Target, Rap1a immunity protein domain-containing protein from Methylophaga: MKHYIKTLLLLVLYSAVVVAEDEPDKQCLQISSLTGDYFAQRLEGKTMGEMQQATPPEFMHTEFFKVIDLAINLAFTFPESQTEEQVEQAVYDNCLQHKDH

Starting nanobody binder, numbered sequentially along the chain: EVQLVESGGGLVQPGGSLRLSCAASGFLISLNRMSWVRQAPGKGLEWIGRINFLGITTYNPSLKSLVTISRDNSKNTLYLQMNSLRAEDTATYYCATLSFSSLGSGMDYWGQGTTVTVSS

Predicted structure:
């Protein structure tokens, strides 16, 4: 019980510090890593529909659902000859460009 | 303070099964991409697989039929189930938070590892 309380306080402090420093963008990391994970599933033969149906119910009516839907669609825009790392890097860099401009 | 502590290693017979645990503190595994990695004696690191915050798993293709990654978010604990173990699965097993290495972002965190020995 005490460990969970300390963990929550540390996470709050980390969030404040991250905002104050030039850390990697959490939103761009989130969309890029999701896209890479869906791209890996695409290479295993999963369809866009299967990925959409597997979305956890708690996300279905949240703002986060838009991020999940975008990541699934992005995973089908890359050539299958690319690696997961190439896909993740491309999505991250593109996300950063939209924020800087 | 961020800490990852692996447990459940030990001696197991060929053909046996083993479940490793990784207890995390200082952060929530439910919000992070979590990985398992192993190192056999005298060999380099071999990536086993990962689980993302949605519960989507990705595995090293050569190990996919032998391993299952899962988690219990209420216990902040990551698991690795291993089946049909062979002598070549003898290794130290680590859990880790691995971000994009190409991004140079934040520090990756690693546990100290737990040793699995597969021997008659």
């Amino acid at each position: 019980m005490k460990h969970y309380i300390k963990t929550l306080l540390l996470l709050v402090l980390y969030s404040a510090v991250v905002v104050a420093e030039d850390e990697p963008d959490k939103q761009c990391l989130q969309i890029s890593s999701l896209t890479g994970d869906y791209f890996a599933q695409r290479l295993e033969g999963k369809t866009m529909g299967e990925m959409q149906q597997a979305t956890p119910p708690e996300f279905m009516h949240t703002e986060f659902f838009k991020v999940i839907d975008l990541a699934i669609n992005l995973a089908f825009t890359f050539p299958e000859s690319q690696t997961e790392e190439q896909v993740e890097q491309a999505v991250y860099d593109n996300c950063l460009q939209h924020k800087d401009h | 303070e961020v800490q990852l502590v692996e447990s459940g290693g030990g001696l197991v017979q060929p053909g046996g099964s083993l479940r490793l645990s990784c207890a995390a503190s200082g952060f929530l595994i439910s919000l992070n991409r979590m990985s398992w990695v192993r190192q056999a004696p005298g060999k380099g690191l071999e990536w086993i697989g990962r689980i993302n915050f949605l519960g989507i798993t990705t595995y090293n293709p050569s190990l996919k039929s032998l391993v299952t990654i899962s988690r219990d978010n209420s216990k902040n604990t990551l698991y690795l189930q291993m089946n049909s173990l062979r002598a070549e699965d003898t290794a130290t097993y680590y859990c880790a938070t691995l971000s994009f290495s190409s991004l140079g972002s934040g520090m990756d965190y690693w546990g100290q590892g737990t040793t699995v020995t597969v021997s008659s």

All structures and binding changes described here were computed, and none was checked by experiment.

## Trial 1: R33K

R33K gave a large predicted loss, so the starting sequence remained the working design. In CDR1, R33 had formed salt bridges with target D37 and E88, whereas the lysine variant could not be placed reliably. Charge alone seemed insufficient, perhaps because arginine's broad guanidinium group can span both carboxylates.

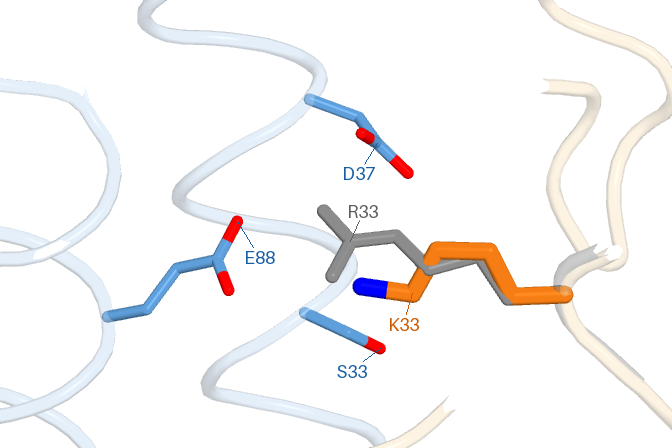
R33K overlaid on the earlier pose, with the old side chain gray, the new one orange and target S33, D37 and E88 blue. Throughout, dashed lines are the polar contacts of just the one model drawn; the text follows the consensus of the predictions, so the two can differ.

## Trial 2: S102G+M107N

S102G+M107N was predicted to boost binding and became the working design. In CDR3, glycine gave up serine's hydrogen bond to target Q89, while N107 met target P24 where methionine had lacked a stable partner. Binder R33 also gained a hydrogen bond to the target S33 backbone, and binder F100 reached target Y92. These additions may have outweighed the lost bond, but neither mutation could be credited alone.

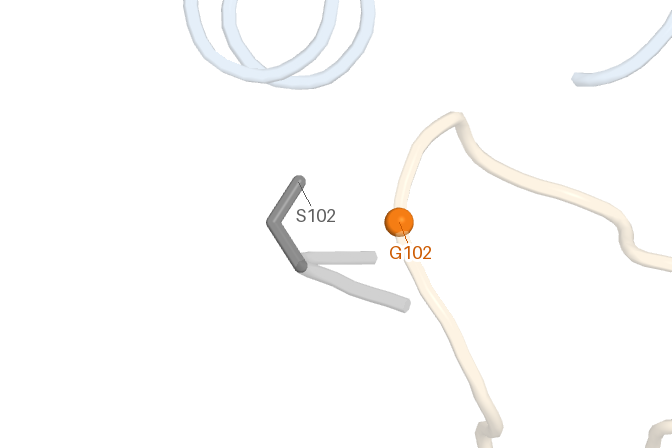
S102G, with the old binder overlaid on the new pose.

## Trial 3: I56T

I56T underperformed in silico and was dropped. In CDR2, I56 had rested against target Y38 and Q41, but the smaller, more polar threonine only grazed Q41. The binder shifted, its R33 gaining a salt bridge to target E84 and its framework K64 losing one to target E44. Reduced nonpolar contact plausibly contributed.

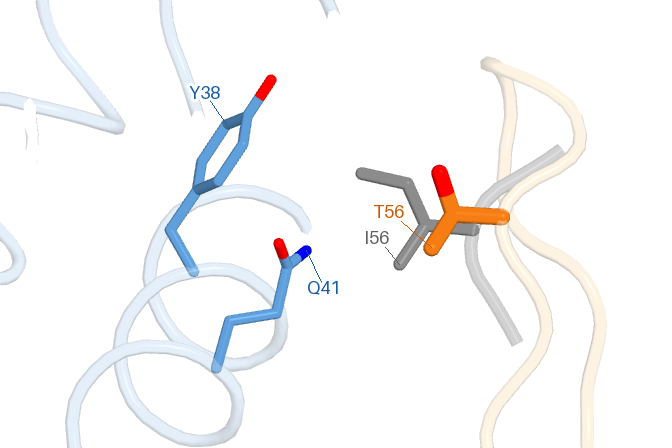
I56T beside target Y38 and Q41.

## Trial 4: L54H+S99D

L54H+S99D was expected to reduce affinity sharply and was discarded. L54 in CDR2 had occupied a hydrophobic patch of target L34, F59 and I68, and S99 in CDR3 had lain against target L29. No dependable pose emerged. Both mutations brought greater polarity to nonpolar surfaces, so either could have been responsible.

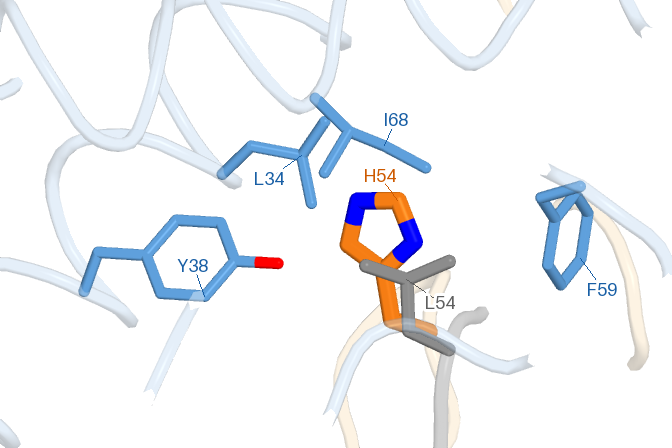
L54H overlaid on the earlier pose, with target L34, Y38, F59 and I68.

## Trial 5: S101A

S101A left predicted binding essentially unchanged and was not adopted. This CDR3 residue lost its side-chain hydrogen bonds to target E84 and E88. Despite a shifted pose, alanine kept the packing against target E84 and E85 and the backbone hydrogen bond to E88, suggesting that the hydroxyl was dispensable.

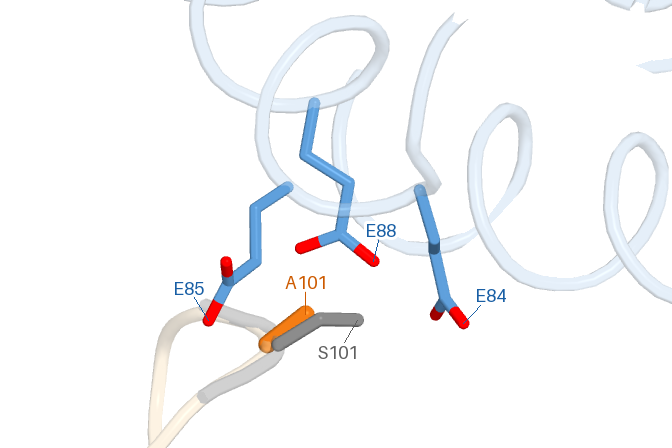
S101A beside target E84, E85 and E88.

## Trial 6: S99D+F100I

S99D+F100I was inferior by the score and was set aside. D99 only brushed target L29, while I100 retained target L29 and E88 but lost Y92. A new contact between binder L54 and target Y38 did not compensate. Removing the aromatic ring or placing a carboxylate beside leucine could each have been costly.

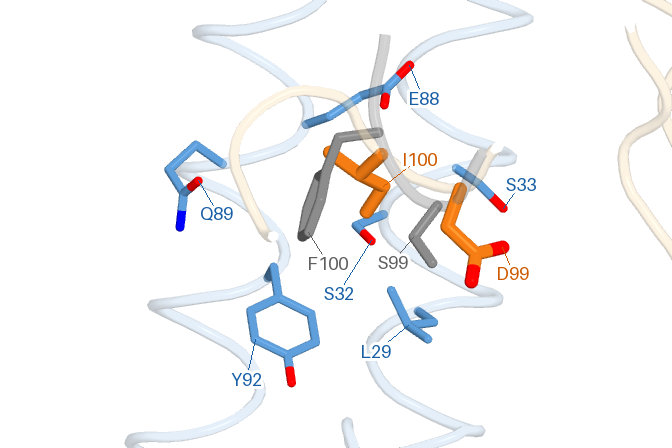
S99D+F100I among target L29, S32, S33, E88, Q89 and Y92.

## Trial 7: N52Y

N52Y brought a large predicted loss and was rejected. In CDR2, N52 had sat against target D37 and hydrogen-bonded to it. The variant had no well-defined binding mode, possibly because tyrosine was too bulky for a site where binder R33 and R50 also converged on that aspartate.

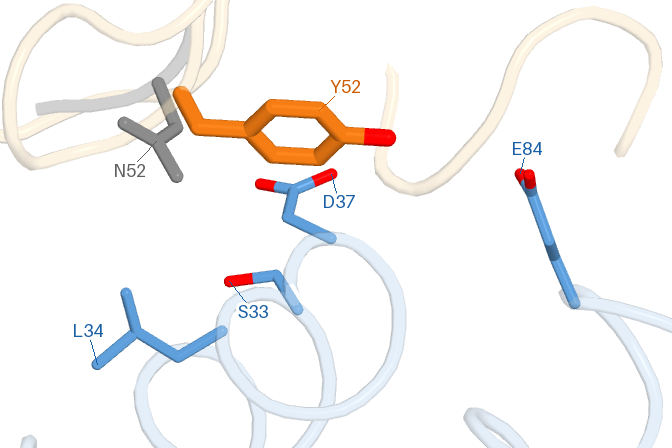
N52Y overlaid on the earlier pose, with target S33, L34, D37 and E84.

## Trial 8: T58S+G102R

T58S+G102R roughly matched the working design in silico and was not retained. T58 in CDR2 had skimmed target D37, A40 and E84, and serine still skimmed the latter two. Neither glycine nor arginine at binder position 102 engaged the target consistently, so the added charge apparently found no partner.

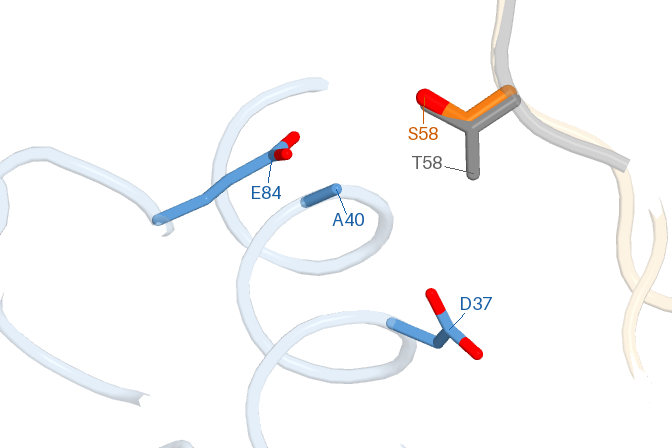
T58S beside target D37, A40 and E84.

## Trial 9: S30R+S101A

S30R+S101A produced a predicted gain, and both mutations entered the working design. Binder position 30, in CDR1, made no lasting contact before or after. A101 again lost the hydroxyl's hydrogen bonds while keeping its other contacts, and binder F53 parted from target Q30. Since S101A alone had been neutral, S30R probably contributed, alone or in combination. The contacts did not explain how, although long-range attraction to the acidic target surface was one possibility.

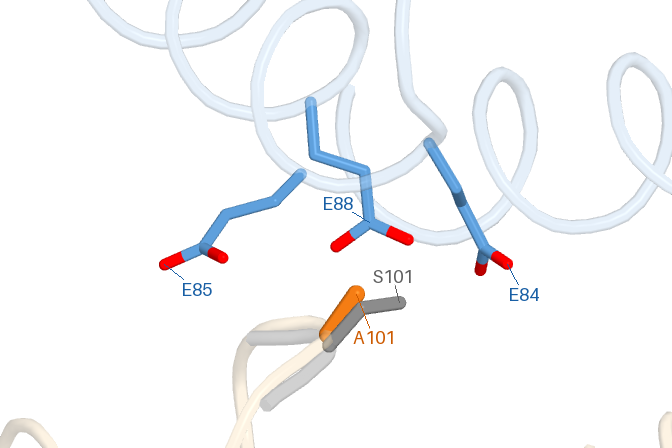
S101A with target E84, E85 and E88.

## Trial 10: N107Y

N107Y was predicted to diminish binding, and asparagine stayed. Tyrosine preserved the contact with target P24, but the binder moved and its S99 separated from target L29. The larger ring may have displaced CDR3 without gaining anything in return.

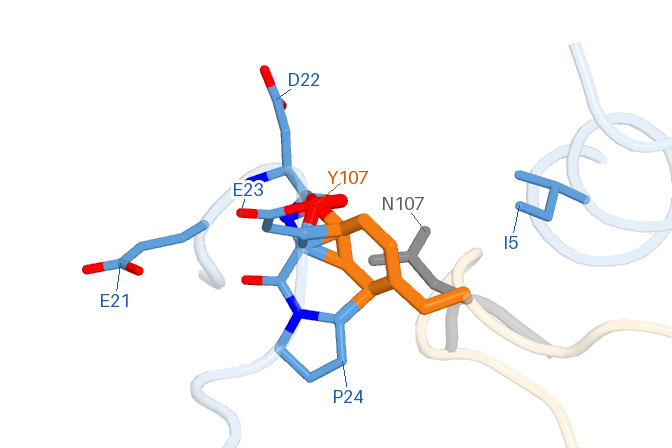
N107Y near target I5, E21, D22, E23 and P24, with the old binder overlaid on the new pose.

## Trial 11: T58S

T58S alone made no appreciable predicted difference and was not kept. The pose shifted, and serine remained in marginal contact with target A40 and E84 but not D37. As in trial 8, threonine's methyl group appeared to matter little.

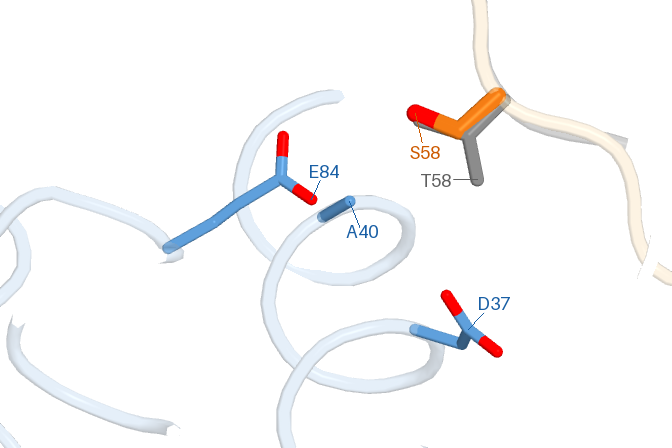
T58S with target D37, A40 and E84.

## Trial 12: R50K

R50K underperformed severely in silico and was discarded. R50 in CDR2 had formed salt bridges with target D37 and E84; lysine kept both and added target E88. These contacts did not account for the loss, though arginine's planar group may have offered better hydrogen-bond geometry.

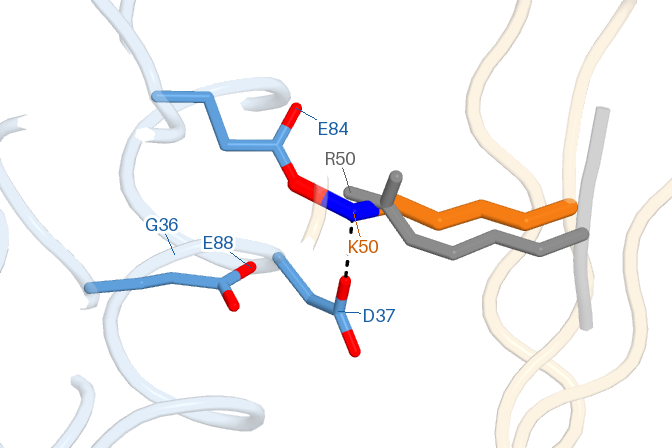
R50K among target G36, D37, E84 and E88.

## Trial 13: I56Y+N107H

I56Y+N107H was far inferior by the score and was dropped. Y56 kept target Y38, lost Q41 and hydrogen-bonded to the target A54 backbone, while H107 touched target E23 as well as P24. The pose changed, with binder F53 exchanging target F59 for Q30. The larger side chains may have pushed the binder into a poorer fit despite their new contacts, but their effects were not separable.

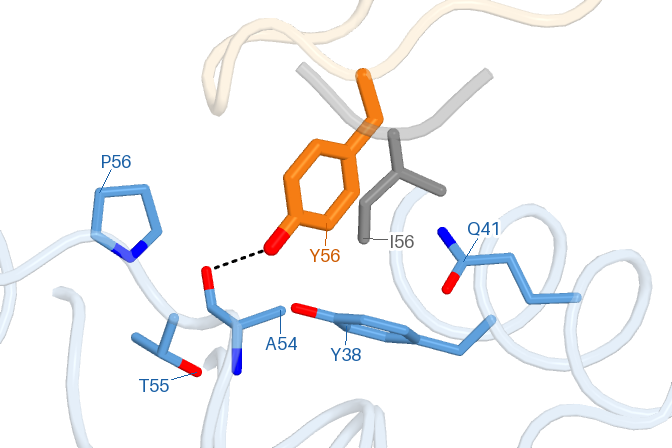
I56Y among target Y38, Q41, A54, T55 and P56.

## Trial 14: N52P+T58Y

N52P+T58Y was expected to reduce affinity greatly and was not carried forward. The complex could not be modelled with confidence. Proline lacks the amide through which N52 had bonded to target D37, and could also have distorted CDR2. Tyrosine might instead have crowded target D37, A40 and E84, which T58 had only grazed.

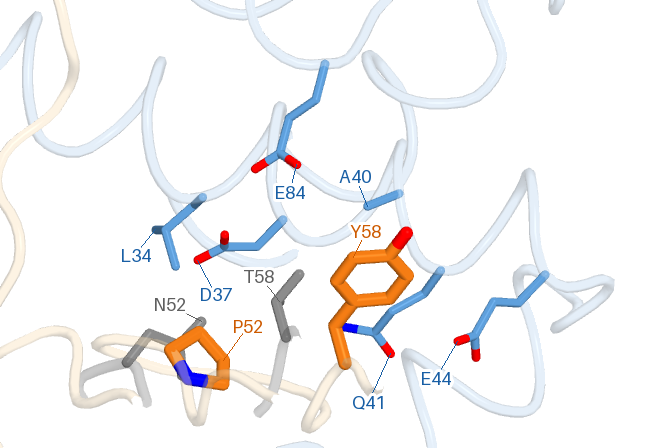
N52P+T58Y near target L34, D37, A40, Q41, E44 and E84.

## Trial 15: F53L

F53L outperformed the working design in silico and was incorporated. Phenylalanine at this CDR2 position had contacted target L34 and F59, whereas leucine settled against target F64. A smaller, branched hydrophobic residue may have fitted this nonpolar patch more comfortably, although the exchange of partners alone did not establish why.

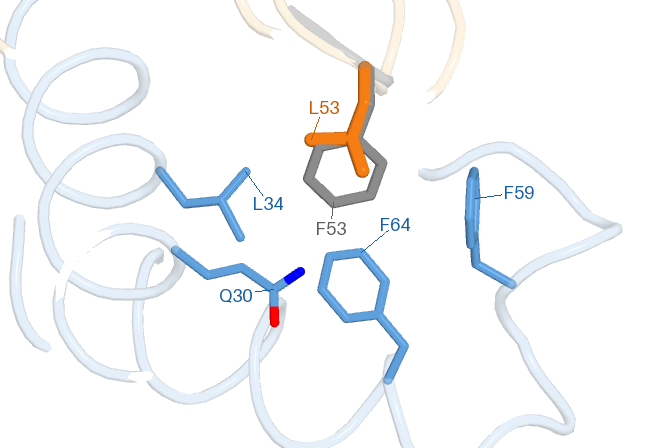
F53L among target Q30, L34, F59 and F64.

## Trial 16: R33Y+S99W

R33Y+S99W led to a steep predicted loss and was rejected. No reliable pose was found. Tyrosine could not reproduce the salt bridges from binder R33 to target D37 and E88, and tryptophan may have been too large for serine's place against target L29.

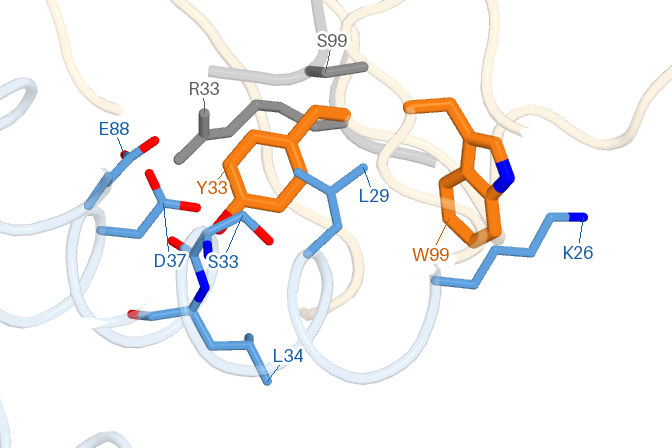
R33Y+S99W overlaid on the earlier pose, with target K26, L29, S33, L34, D37 and E88.

## Trial 17: R33S+S99Q

R33S+S99Q was predicted to diminish binding drastically and was set aside. The binder's placement was again uncertain. A short, neutral serine was unlikely to replace arginine's bonds to target S33, D37 and E88, and any effect of glutamine near target L29 could not be distinguished.

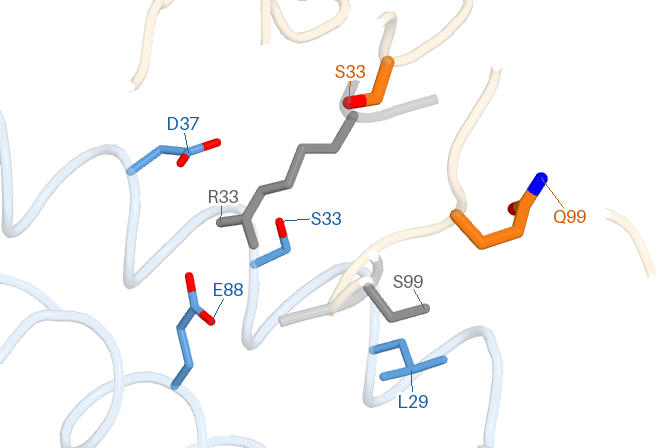
R33S+S99Q beside target L29, S33, D37 and E88.

## Trial 18: R33K+I56T

R33K+I56T fell far below the working design in silico and was discarded. It yielded no trustworthy pose. Each mutation had been unfavorable alone, and the intervening gains apparently could not offset disturbing both the salt bridges to target D37 and E88 and the packing against target Y38 and Q41.

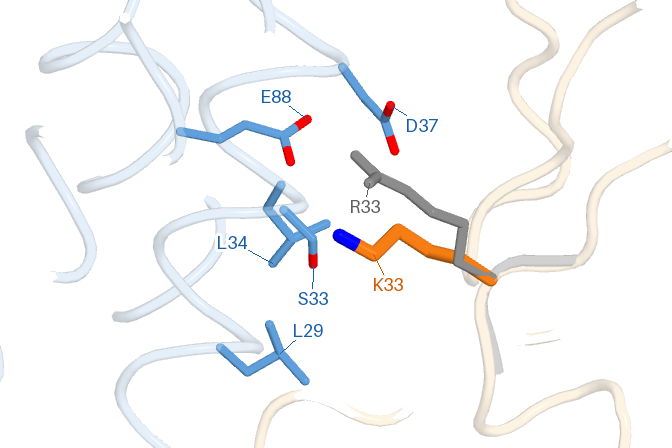
R33K overlaid on the earlier pose, with target L29, S33, L34, D37 and E88.

## Trial 19: A101H+N107L

A101H+N107L gave a large predicted loss and was not adopted. Histidine lost alanine's packing and its backbone hydrogen bond to target E88, merely brushing target E85. Leucine lost asparagine's faint contacts with target D22, E23 and P24. As the binder shifted, its F100 gained target E88 and its S99 lost target L29. Crowding at binder position 101 was a plausible cause, but was not isolated.

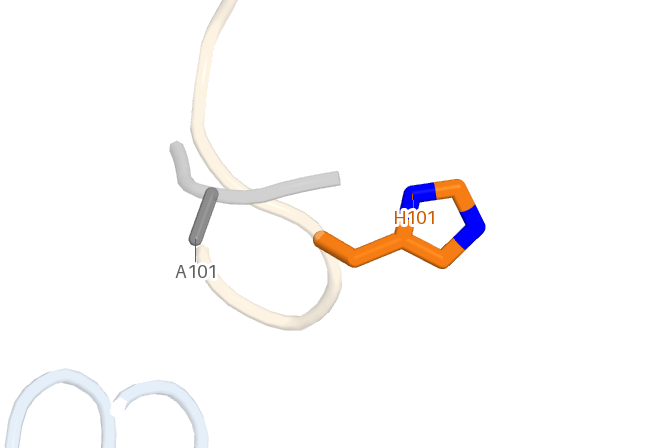
A101H, with the old binder overlaid on the new pose.

## Final design

The best design carried S30R+F53L+S101A+S102G+M107N. It was predicted to bind far better than the starting nanobody, and its interface was modelled with moderate confidence.

Final sequence: EVQLVESGGGLVQPGGSLRLSCAASGFLIRLNRMSWVRQAPGKGLEWIGRINLLGITTYNPSLKSLVTISRDNSKNTLYLQMNSLRAEDTATYYCATLSFAGLGSGNDYWGQGTTVTVSS

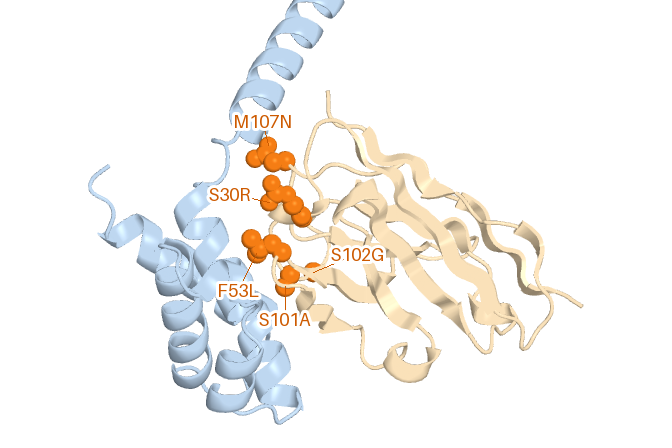
The final complex, with the target pale blue, the binder pale orange and side chains differing from the start as orange spheres.

## What the predictions favored

The predictions favored arginine at binder positions 33 and 50, facing the acidic cluster of target D37, E84 and E88, with a compact N52 hydrogen-bonding to target D37. Nonpolar side chains carried much of the rest: binder L53 against target F64, L54 in the patch around target L34, F59 and I68, I56 against target Y38 and Q41, and F100 against target L29 and Y92. Framework K64 added a salt bridge to target E44 but was never varied.

Small residues suited the remaining CDR3 positions tested (S99, A101, G102 and N107), although much of that evidence came from paired mutations and position 102 also tolerated arginine. Binder R30 seemed helpful without direct contact, and position 58 accepted threonine or serine.

The clearest changes to avoid in the binder were lysine at 33 or 50, tyrosine at 52 or 107, and threonine at 56. Paired mutations also cautioned, less firmly, against polarity at 54, charge or bulk at 99, loss of the ring at 100, and large rings at 56, 58 or 101.